# Changing an antibody Fv against a bacterial NUDIX hydrolase

Target, a bacterial NUDIX hydrolase: MIFSGPKVGVGVVVERQGRVLVGQRRGSHGQGHWALPGGHLEAGECPLACAQRELAEETGLQLDEPRLVAVSNDLYPEGLHYLTLFVTGTLGEGEPRCLEPQKCAGWHWFEWDQIPEPRFLSLDNLLHRPLLKPR

Starting Fv, numbered sequentially along each chain: VH: EVQLLESGGGLVQPGGSLRLTCATSGFDDDSSLLSWVRQAPGKGLEWVSSYLVSRGSTYYADSVKGRFTISRDNSKSTLSLHMNSLRAEDSALYFCAKRNIDPLDVDDKDSWGQGTLVTVSS VL: DIQMTQSPSTLSASVGDRVTITCRASQSIDYDLAWYQQKPGKAPKLLIYTADNLQSGVPSRFSGSGSGTEFTLTISSLQPDDFATYYCQHYYRLPYTFGQGTKVEIK

Predicted structure:
């Protein structure tokens, strides 16, 4: 029997002038919900490197000096379970591009208290139920 | 790539039993929903049963509850449908299907086998 | 269980026609809807996932729209290869049920 344990995801918290980057999901469960850039932690991959990779793949932005800032426990429908690691860092120059339009409807900057609803589970848990509080 | 191959279909009398199998070689993991879907001649697609790999949970259409049992052998990557008390209405082409239900995964949304034919006739 | 209802059941059309097929869910399924094409004796082929996302390798004349309870599959200019039966399926929560199908026939 293959044991189905929790998986690890990475969410990327990028900020400019007090605003955070979020986009509306496409192509998967939770389409239309607002989410951070991110994805699966792959086998053998450091979570900090995962955050850099996902941000670059999805937006073309470079994340420097990545650091872990929060954790959430995400219980998705159908019994899927993720522990999500939230990584931030210093953002390079340029504006986010929508490099994976089948996965995201575009990237937008919002103040933390003005992020629109509905929100994807990991983002909602980050905002309301983190296991490790952001600094 | 996931390859799905059904077998075990055949001709059976009403009240009889059959065991269908589906080899799920390739990409098969805890994000998989494995299903049997049937299609009677000239009719539409009908969901029959599903096995949710992450929880080991089983689901059945009302038309087959109590007569059919879905099971999975994880060590052999084999999905089975044990069909008992077969009726003429169960005659159909039976497809095995796999769907990735992980919300963080966007690759390979589903795969289908080519089906195995079950005929229930006197 | 969530019921899926397609219309029309059968549609006669000519090559070049714009074809529209609708699917109604008995309750909201958000965007969790797939469209399949099926030809006799073959497995269903996924065309559209998550209501409006085109599957890789599917011609751009196919498109999907809708959310909640009402969904539409559109073929902008019908081709000979498109005469087939089309099914919607939701995957909002188990069980993932199908519509009754729409057969697109040559006029």
């Amino acid at each position: 029997m293959i044991f189905s344990g929790p998986k690890v995801g990475v969410g990327v918290v990028v900020e400019r002038q007090g605003r955070v980057l979020v986009g509306q999901r496409r192509g998967s469960h939770g389409q239309g919900h607002w989410a951070l850039p991110g994805g699966h932690l792959e086998a053998g991959e450091c979570p900090l490197a995962c955050a850099q990779r996902e941000l670059a793949e999805e937006t073309g932005l470079q994340l420097d000096e990545p650091r872990l800032v929060a954790v959430s426990n995400d219980l998705y429908p159908e019994g899927l379970h993720y522990l999500t690691l939230f990584v931030t860092g210093t953002l390079g120059e340029g504006e986010p591009r929508c490099l994976e339009p089948q996965k995201c409807a575009g990237w937008h900057w919002f103040e933390w208290d003005q992020i629109p609803e509905p929100r994807f589970l990991s983002l909602d848990n980050l905002l309301h139920r983190p296991l490790l509080k952001p600094r | 790539e996931v390859q799905l191959l059904e077998s075990g279909g055949g001709l059976v009398q009403p009240g009889g039993s059959l065991r269908l199998t589906c080899a799920t070689s390739g990409f098969d993991d805890d994000s998989s929903l494995l299903s049997w879907v049937r299609q009677a001649p000239g009719k539409g697609l009908e969901w029959v049963s599903s096995y949710l790999v992450s929880r080991g949970s089983t689901y059945y259409a009302d038309s087959v509850k109590g007569r059919f049992t879905i099971s999975r052998d994880n060590s052999k990557s084999t999905l089975s449908l044990h069909m008992n008390s077969l009726r003429a209405e169960d005659s159909a082409l039976y497809f095995c299907a796999k769907r990735n239900i992980d919300p963080l995964d966007v690759d390979d949304k589903d795969s289908w086998g080519q089906g195995t034919l079950v005929t229930v006739s006197s | 269980d969530i019921q899926m209802t397609q219309s029309p059941s059968t549609l006669s059309a000519s090559v070049g026609d714009r074809v529209t097929i609708t699917c109604r869910a008995s309750q909201s399924i958000d965007y969790d809807l797939a469209w399949y094409q099926q030809k006799p004796g073959k497995a269903p082929k996924l065309l559209i996932y998550t209501a409006d996302n085109l599957q890789s390798g599917v011609p751009s004349r196919f498109s999907g729209s809708g959310s909640g309870t009402e969904f539409t599959l559109t073929i902008s200019s019908l081709q000979p290869d498109d005469f087939a039966t089309y099914y919607c399926q939701h995957y909002y929560r188990l069980p993932y049920t199908f519509g009754q199908g729409t057969k697109v026939e040559i006029k």

All structures and binding outcomes here are computed predictions, not laboratory measurements.

## Step 1: heavy D105N/light L94V

Heavy D105, in CDR-H3, rests against target H40, and light L94, in CDR-L3, against target E78. We remove the charge of the first and shorten the second.

Heavy D105N/light L94V is likely a major setback. The variant cannot be placed reliably on the target, so there are no new contacts to explain the loss, and either change could be responsible. The starting design remains the current lead.

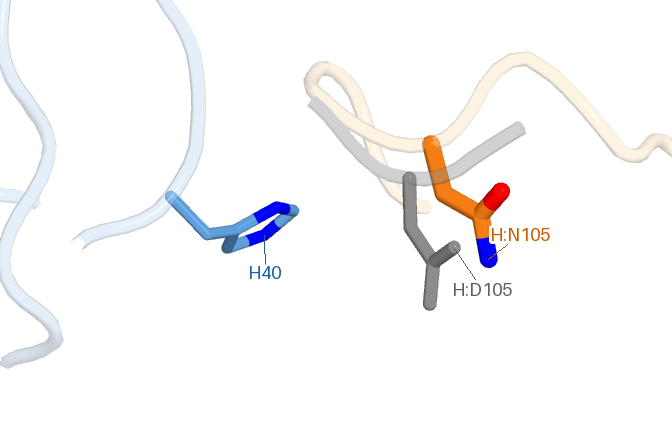
Heavy D105N beside target H40, with the old side chain in gray, the new one in orange and the target in blue. These views use one predicted model apiece and draw its polar contacts as dashes; the text counts only contacts that most of the models share.

## Step 2: heavy P103F/light L94R

Heavy P103 nestles against target Y76 and F120, while its backbone hydrogen-bonds to target R25. Light L94 touches target E78.

If we introduce heavy P103F/light L94R, we see far looser predicted binding, and we discard the pair. No dependable binding mode emerges. Phenylalanine may be too bulky here, or CDR-H3 may need proline's rigidity. Arginine could in principle pair with target E78, but its own effect cannot be separated out.

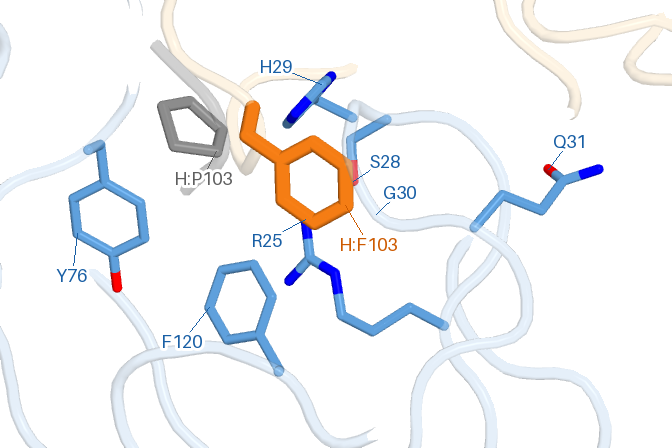
Heavy P103F, laid onto the earlier design's pose, near target R25, Y76 and F120.

## Step 3: light D30N/Y49R

Light D30, in CDR-L1, only grazes target Q31 and H33. Light Y49, a framework residue, lies against target G27.

Due to light D30N/Y49R, the predicted interaction is severely undermined. The modelled complex is too uncertain to read. One possibility is that losing an acid and adding a base is unfavorable near target R25 and R26. We keep the starting design.

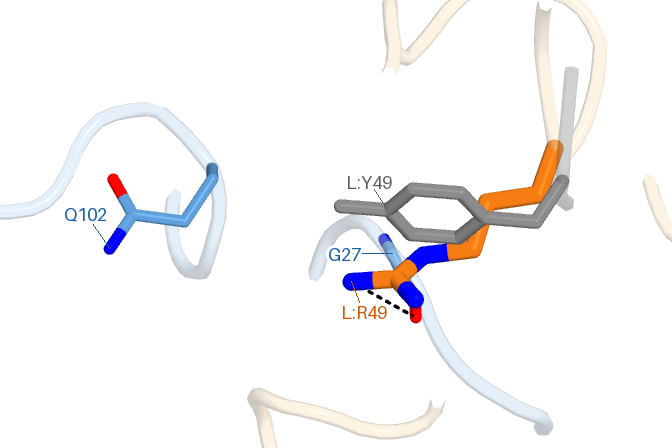
Light Y49R with target G27 and Q102.

## Step 4: heavy V106F/light Y49F

Heavy V106, in CDR-H3, touches target K103, and light Y49 meets target G27. Both become phenylalanine.

Heavy V106F/light Y49F is likely an improvement, and it becomes the current lead. Heavy F106 keeps target K103 and also reaches G27 and S28, while light F49 still meets target G27 without its hydroxyl. The larger heavy-chain side chain plausibly covers more of this target loop, though this step alone cannot divide the credit.

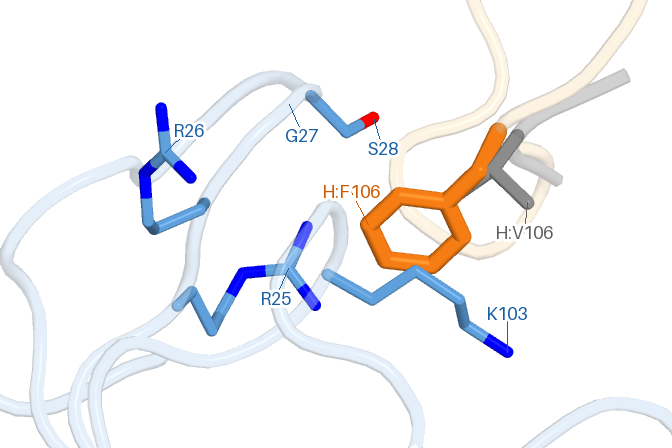
Heavy V106F with target G27, S28 and K103.

## Step 5: heavy S54L/light N53Y

In the current lead, the backbone of heavy S54, in CDR-H2, hydrogen-bonds to target S4. Light N53, in CDR-L2, hydrogen-bonds to target R26 and Q31.

With heavy S54L/light N53Y, what we see is much looser modelled binding. Heavy L54 now touches target G79 and L80, and heavy R55 loses target G79. Light Y53 leans on target R26 and Q102. Exchanging hydrogen bonds for bulk appears to be a poor trade at one or both sites, and we keep neither change.

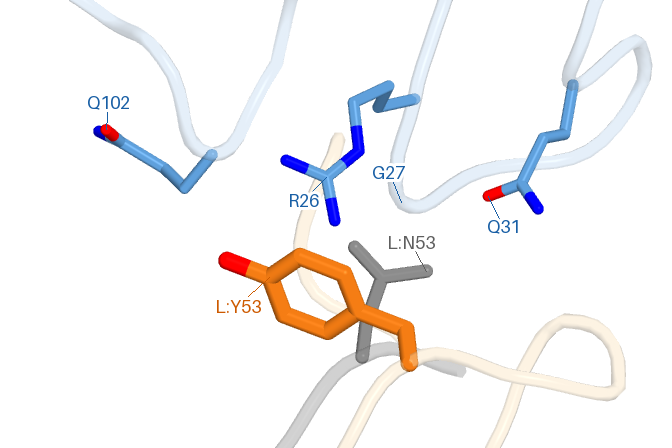
Light N53Y with target R26, Q31 and Q102.

## Step 6: light Y31L

Light Y31, in CDR-L1, lies against target Q31. Leucine offers a branched aliphatic side chain in place of the ring.

Due to light Y31L, the computed interaction is undermined. Leucine still touches target Q31, but hydrogen bonds from light D30 to target H33 and from heavy P103 to target S28 disappear, despite gains elsewhere in CDR-H3. The flat ring may position the neighboring residues better, and the tyrosine stays.

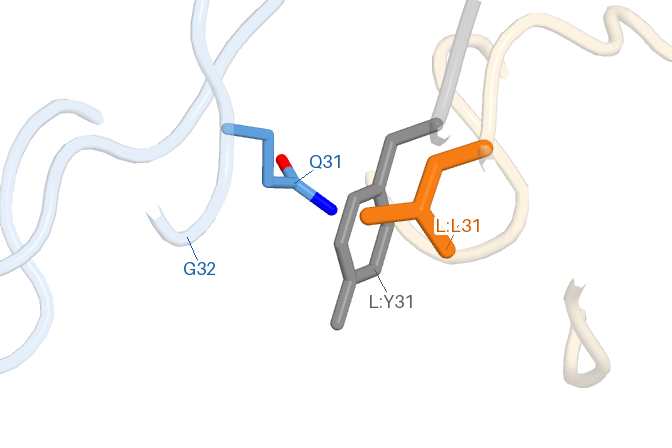
Light Y31L with target Q31 and G32.

## Step 7: heavy F106W/light D52Q

Heavy F106 covers target G27, S28 and K103. Light D52, in CDR-L2, forms a salt bridge with target R26 and a hydrogen bond with target Q31.

Heavy F106W/light D52Q is likely a setback, so we leave it behind. Tryptophan touches target Q102 and K103 and bonds backbone to backbone with target S28. Glutamine merely brushes target Q31, and the salt bridge is gone. Losing that charge pair is a plausible cause, although the larger ring may contribute.

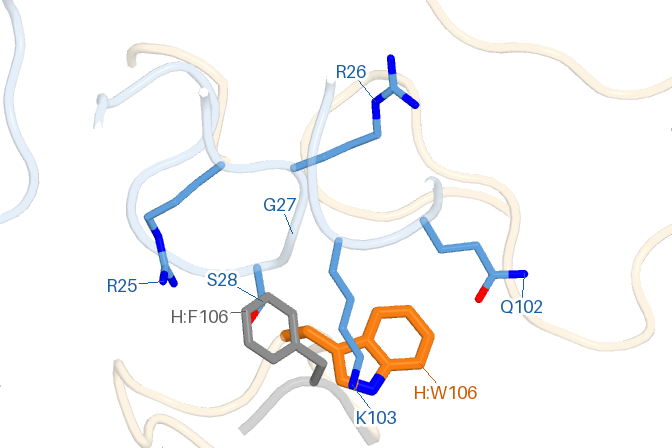
Heavy F106W with target S28, Q102 and K103.

## Step 8: heavy F106P

This time heavy F106, with its contacts to target G27, S28 and K103, changes alone.

If we introduce heavy F106P, we can expect looser binding. Proline retains only target K103, and heavy D102 and L104 lose contacts with target H40. Proline probably lacks the reach to span the site, and its constrained backbone may distort CDR-H3. We keep phenylalanine.

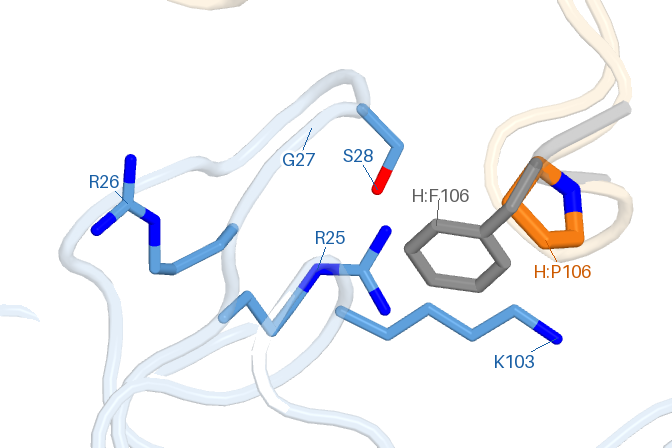
Heavy F106P with target G27, S28 and K103.

## Step 9: light Y31P/Y91P

Light Y31 touches target Q31, and light Y91, in CDR-L3, sits against target H29.

Due to light Y31P/Y91P, the modelled interaction is badly undermined. Light P31 still meets target Q31, but light P91 has no consistent partner. Farther away, heavy L52 loses target E78 and heavy D105 loses target H40. The prolines may reshape their loops and shift how the Fv sits. The current lead stands.

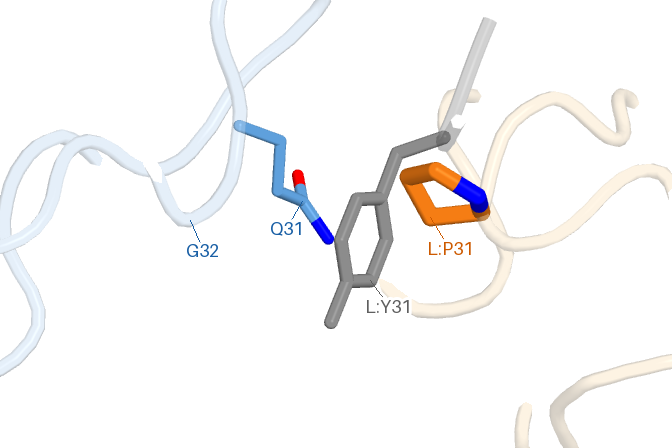
Light Y31P with target Q31 and G32.

## Step 10: light T50P

Light T50, in CDR-L2, fits against target G27, S28 and Q31, and its backbone hydrogen-bonds to that glutamine.

Light T50P is likely an improvement, and we carry it forward. Proline touches the same residues, though the backbone bond is absent in this model. Heavy K109 gains a hydrogen bond to target S28 and heavy R55 to the backbone of target P77, while some contacts with target H29 and H40 fade. Proline may hold CDR-L2 in a shape that already suits the target.

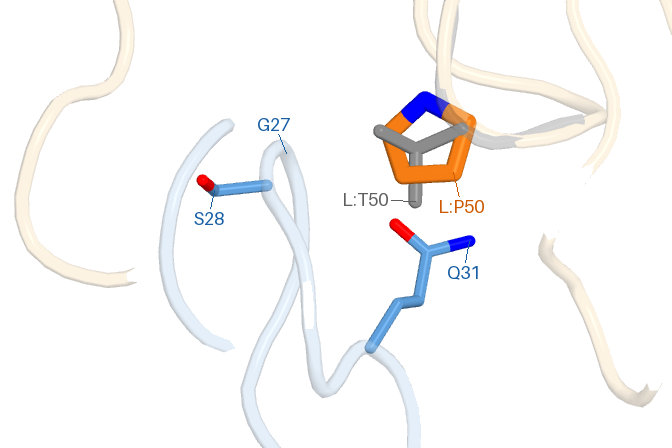
Light T50P with target G27, S28 and Q31.

## Step 11: heavy D105Y/light P50N

Heavy D105 now hydrogen-bonds to target H40 and, through its backbone, to target S28. Light P50 rests on target G27, S28 and Q31.

If we introduce heavy D105Y/light P50N, predicted binding becomes far looser, and we drop both changes. The variant finds no trustworthy position on the target. As in step 1, a large loss accompanies replacing heavy D105, which suggests the aspartate matters, but each time a second change clouds the comparison.

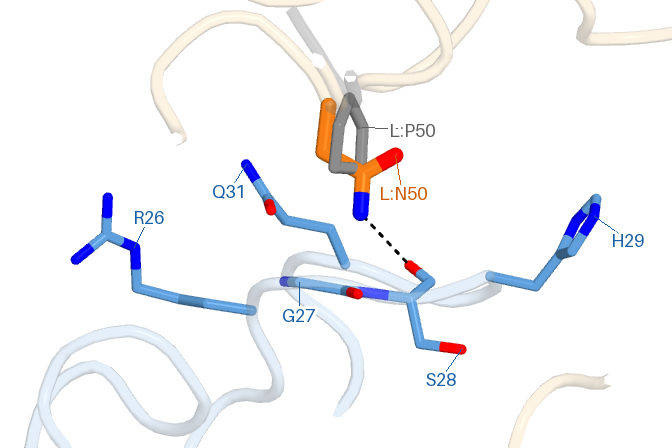
Light P50N with target G27, S28 and Q31.

## Step 12: heavy D102V

Heavy D102, in CDR-H3, forms a salt bridge with target K7, hydrogen-bonds to target Y82 and fits against target L80 and Y82. Valine is similar in size but nonpolar.

Due to heavy D102V, the predicted interaction is sharply undermined, with no reliable complex left to inspect. Here the loss belongs to a single change. Valine can neither pair with lysine nor hydrogen-bond through its side chain, which probably explains the result. The aspartate stays.

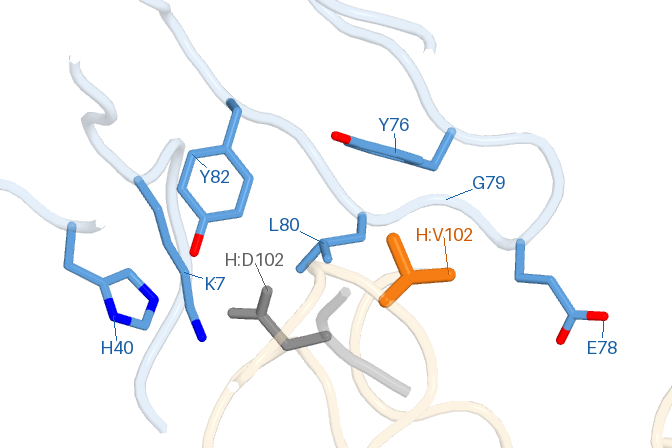
Heavy D102V, laid onto the earlier design's pose, near target K7, L80 and Y82.

## Step 13: heavy D102S/light L94Y

Heavy D102, the partner of target K7 and Y82, now becomes a small, neutral polar residue. Light L94 only skims target E78 in the current lead.

Heavy D102S/light L94Y is likely a large setback, and we do not keep it. Serine hydrogen-bonds to target Y82 and, through its backbone, to target S28, but makes no salt bridge. Light Y94 finds no lasting contact. Read alongside step 12, this suggests that polarity alone cannot replace the negative charge.

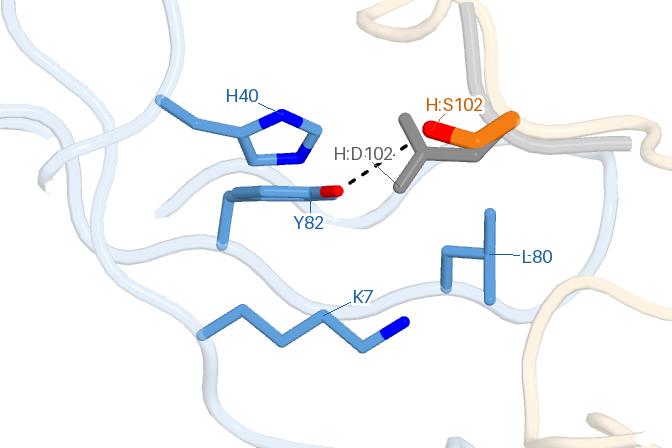
Heavy D102S with target K7, H40, L80 and Y82.

## Step 14: heavy I101Y/light Y91N

Heavy I101, in CDR-H3, makes only glancing contact with target H29, E78 and L80. Light Y91 is now equally loose against target H29.

If we introduce heavy I101Y/light Y91N, we see tighter predicted binding, and this becomes the current lead. Heavy Y101 lies against target E78 and hydrogen-bonds to its backbone, while the backbone of light N91 bonds to target H29. Heavy S31 also gains a hydrogen bond to target K7, and heavy V53 reaches target I2. Turning marginal contacts into defined ones probably helps, though neither change is tested alone.

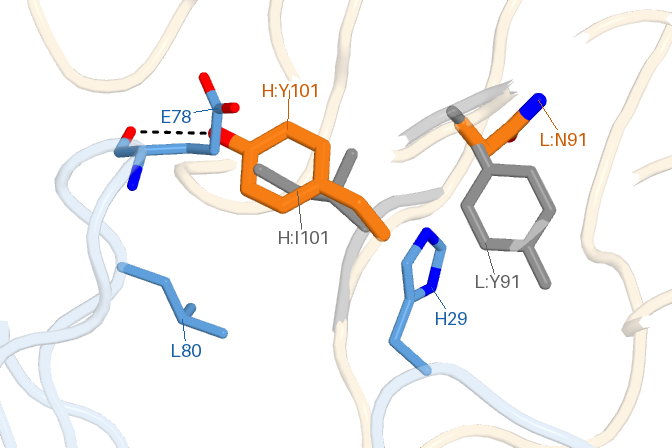
Heavy I101Y/light Y91N with target H29, E78 and L80.

## Step 15: heavy L104N

Heavy L104, in CDR-H3, sits among target H40, Y82 and F120, with its backbone hydrogen-bonded to the histidine.

After heavy L104N, the modelled interaction is essentially undisturbed. Asparagine keeps the backbone bond and the contacts with target H40 and Y82. It gives up target F120 but adds a hydrogen bond to target Y82, which may offset the lost nonpolar contact. With no clear gain, leucine stays.

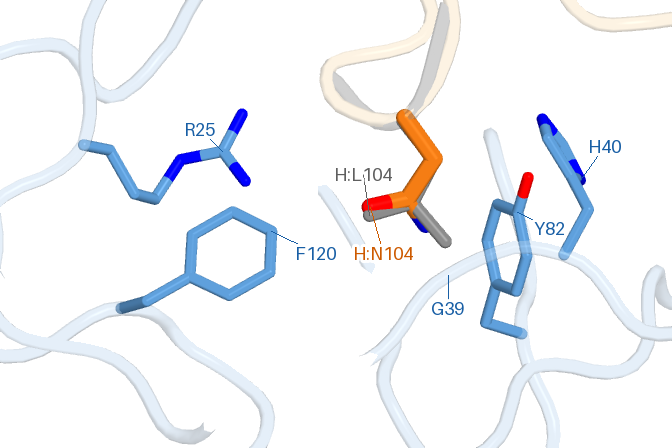
Heavy L104N with target H40, Y82 and F120.

## Step 16: heavy S31D/F106L

Heavy S31, in CDR-H1, hydrogen-bonds to target K7, and heavy F106 spans target G27, S28 and K103.

Heavy S31D/F106L is likely a severe setback. The new aspartate hardly reaches target K7 or L80, and heavy D29 loses its salt bridge to that lysine. Leucine touches target R25, G27, H29 and K103, but not S28. Another acid beside heavy D29 and D30 may disturb CDR-H1 through repulsion, although the missing ring could also matter. We keep neither change.

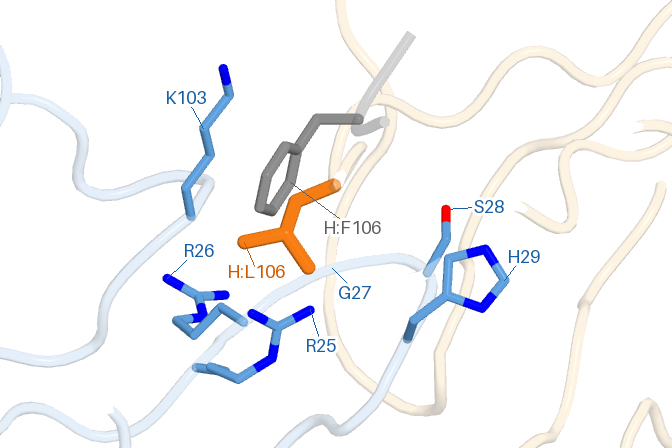
Heavy F106L with target R25, G27, S28, H29 and K103.

## Step 17: light F49Y

Light F49 now lies against target S28 and H29. This change restores the starting tyrosine.

If we introduce light F49Y, we can expect looser binding. Tyrosine keeps those contacts and adds a hydrogen bond to target H29, but light N91 loses its own bond to that histidine, and heavy V53 and R72 lose target I2. The hydroxyl may compete for the histidine and shift the Fv, so a new hydrogen bond need not be a net gain. Phenylalanine stays.

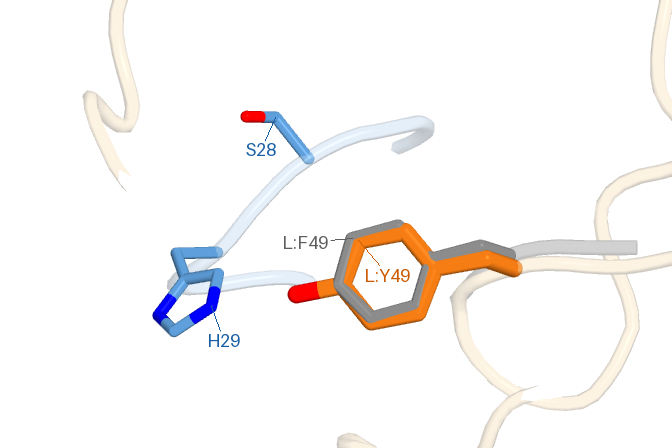
Light F49Y with target S28 and H29.

## The design with heavy I101Y/V106F and light Y49F/T50P/Y91N

The best design is the current lead from step 14. It is predicted to bind far better than the start, with a confidently modelled interface.

Final Fv: VH: EVQLLESGGGLVQPGGSLRLTCATSGFDDDSSLLSWVRQAPGKGLEWVSSYLVSRGSTYYADSVKGRFTISRDNSKSTLSLHMNSLRAEDSALYFCAKRNYDPLDFDDKDSWGQGTLVTVSS VL: DIQMTQSPSTLSASVGDRVTITCRASQSIDYDLAWYQQKPGKAPKLLIFPADNLQSGVPSRFSGSGSGTEFTLTISSLQPDDFATYYCQHNYRLPYTFGQGTKVEIK

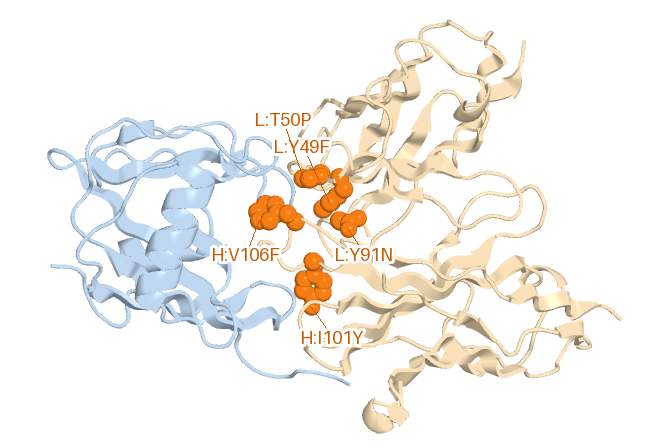
The whole final complex, with the target in pale blue, the Fv in pale orange and the side chains that differ from the start as orange spheres.

## What this target wants from a binder

The predictions favor an interface centered on CDR-H3. The clearest requirement is an acid at heavy 102, facing target K7 and Y82. Phenylalanine at heavy 106 spans target G27, S28 and K103, while heavy 104 accepts either leucine or asparagine. Paired changes give less direct support for tyrosine at heavy 101 against target E78, proline at heavy 103 against target Y76 and F120, and aspartate at heavy 105 beside target H40.

Along the target loop from R26 to Q31, the models prefer tyrosine at light 31, phenylalanine at light 49 and proline at light 50. Polar partners at light D52, N53 and N91 also appear useful, again on paired evidence.

The predictions argue against neutralizing heavy D102, removing the ring at light 31 or putting proline at heavy 106. More tentatively, they discourage extra acid in CDR-H1, arginine at light 49, prolines at light 31 and 91, and bulky replacements for the hydrogen-bonding residues at heavy 54 and light 53.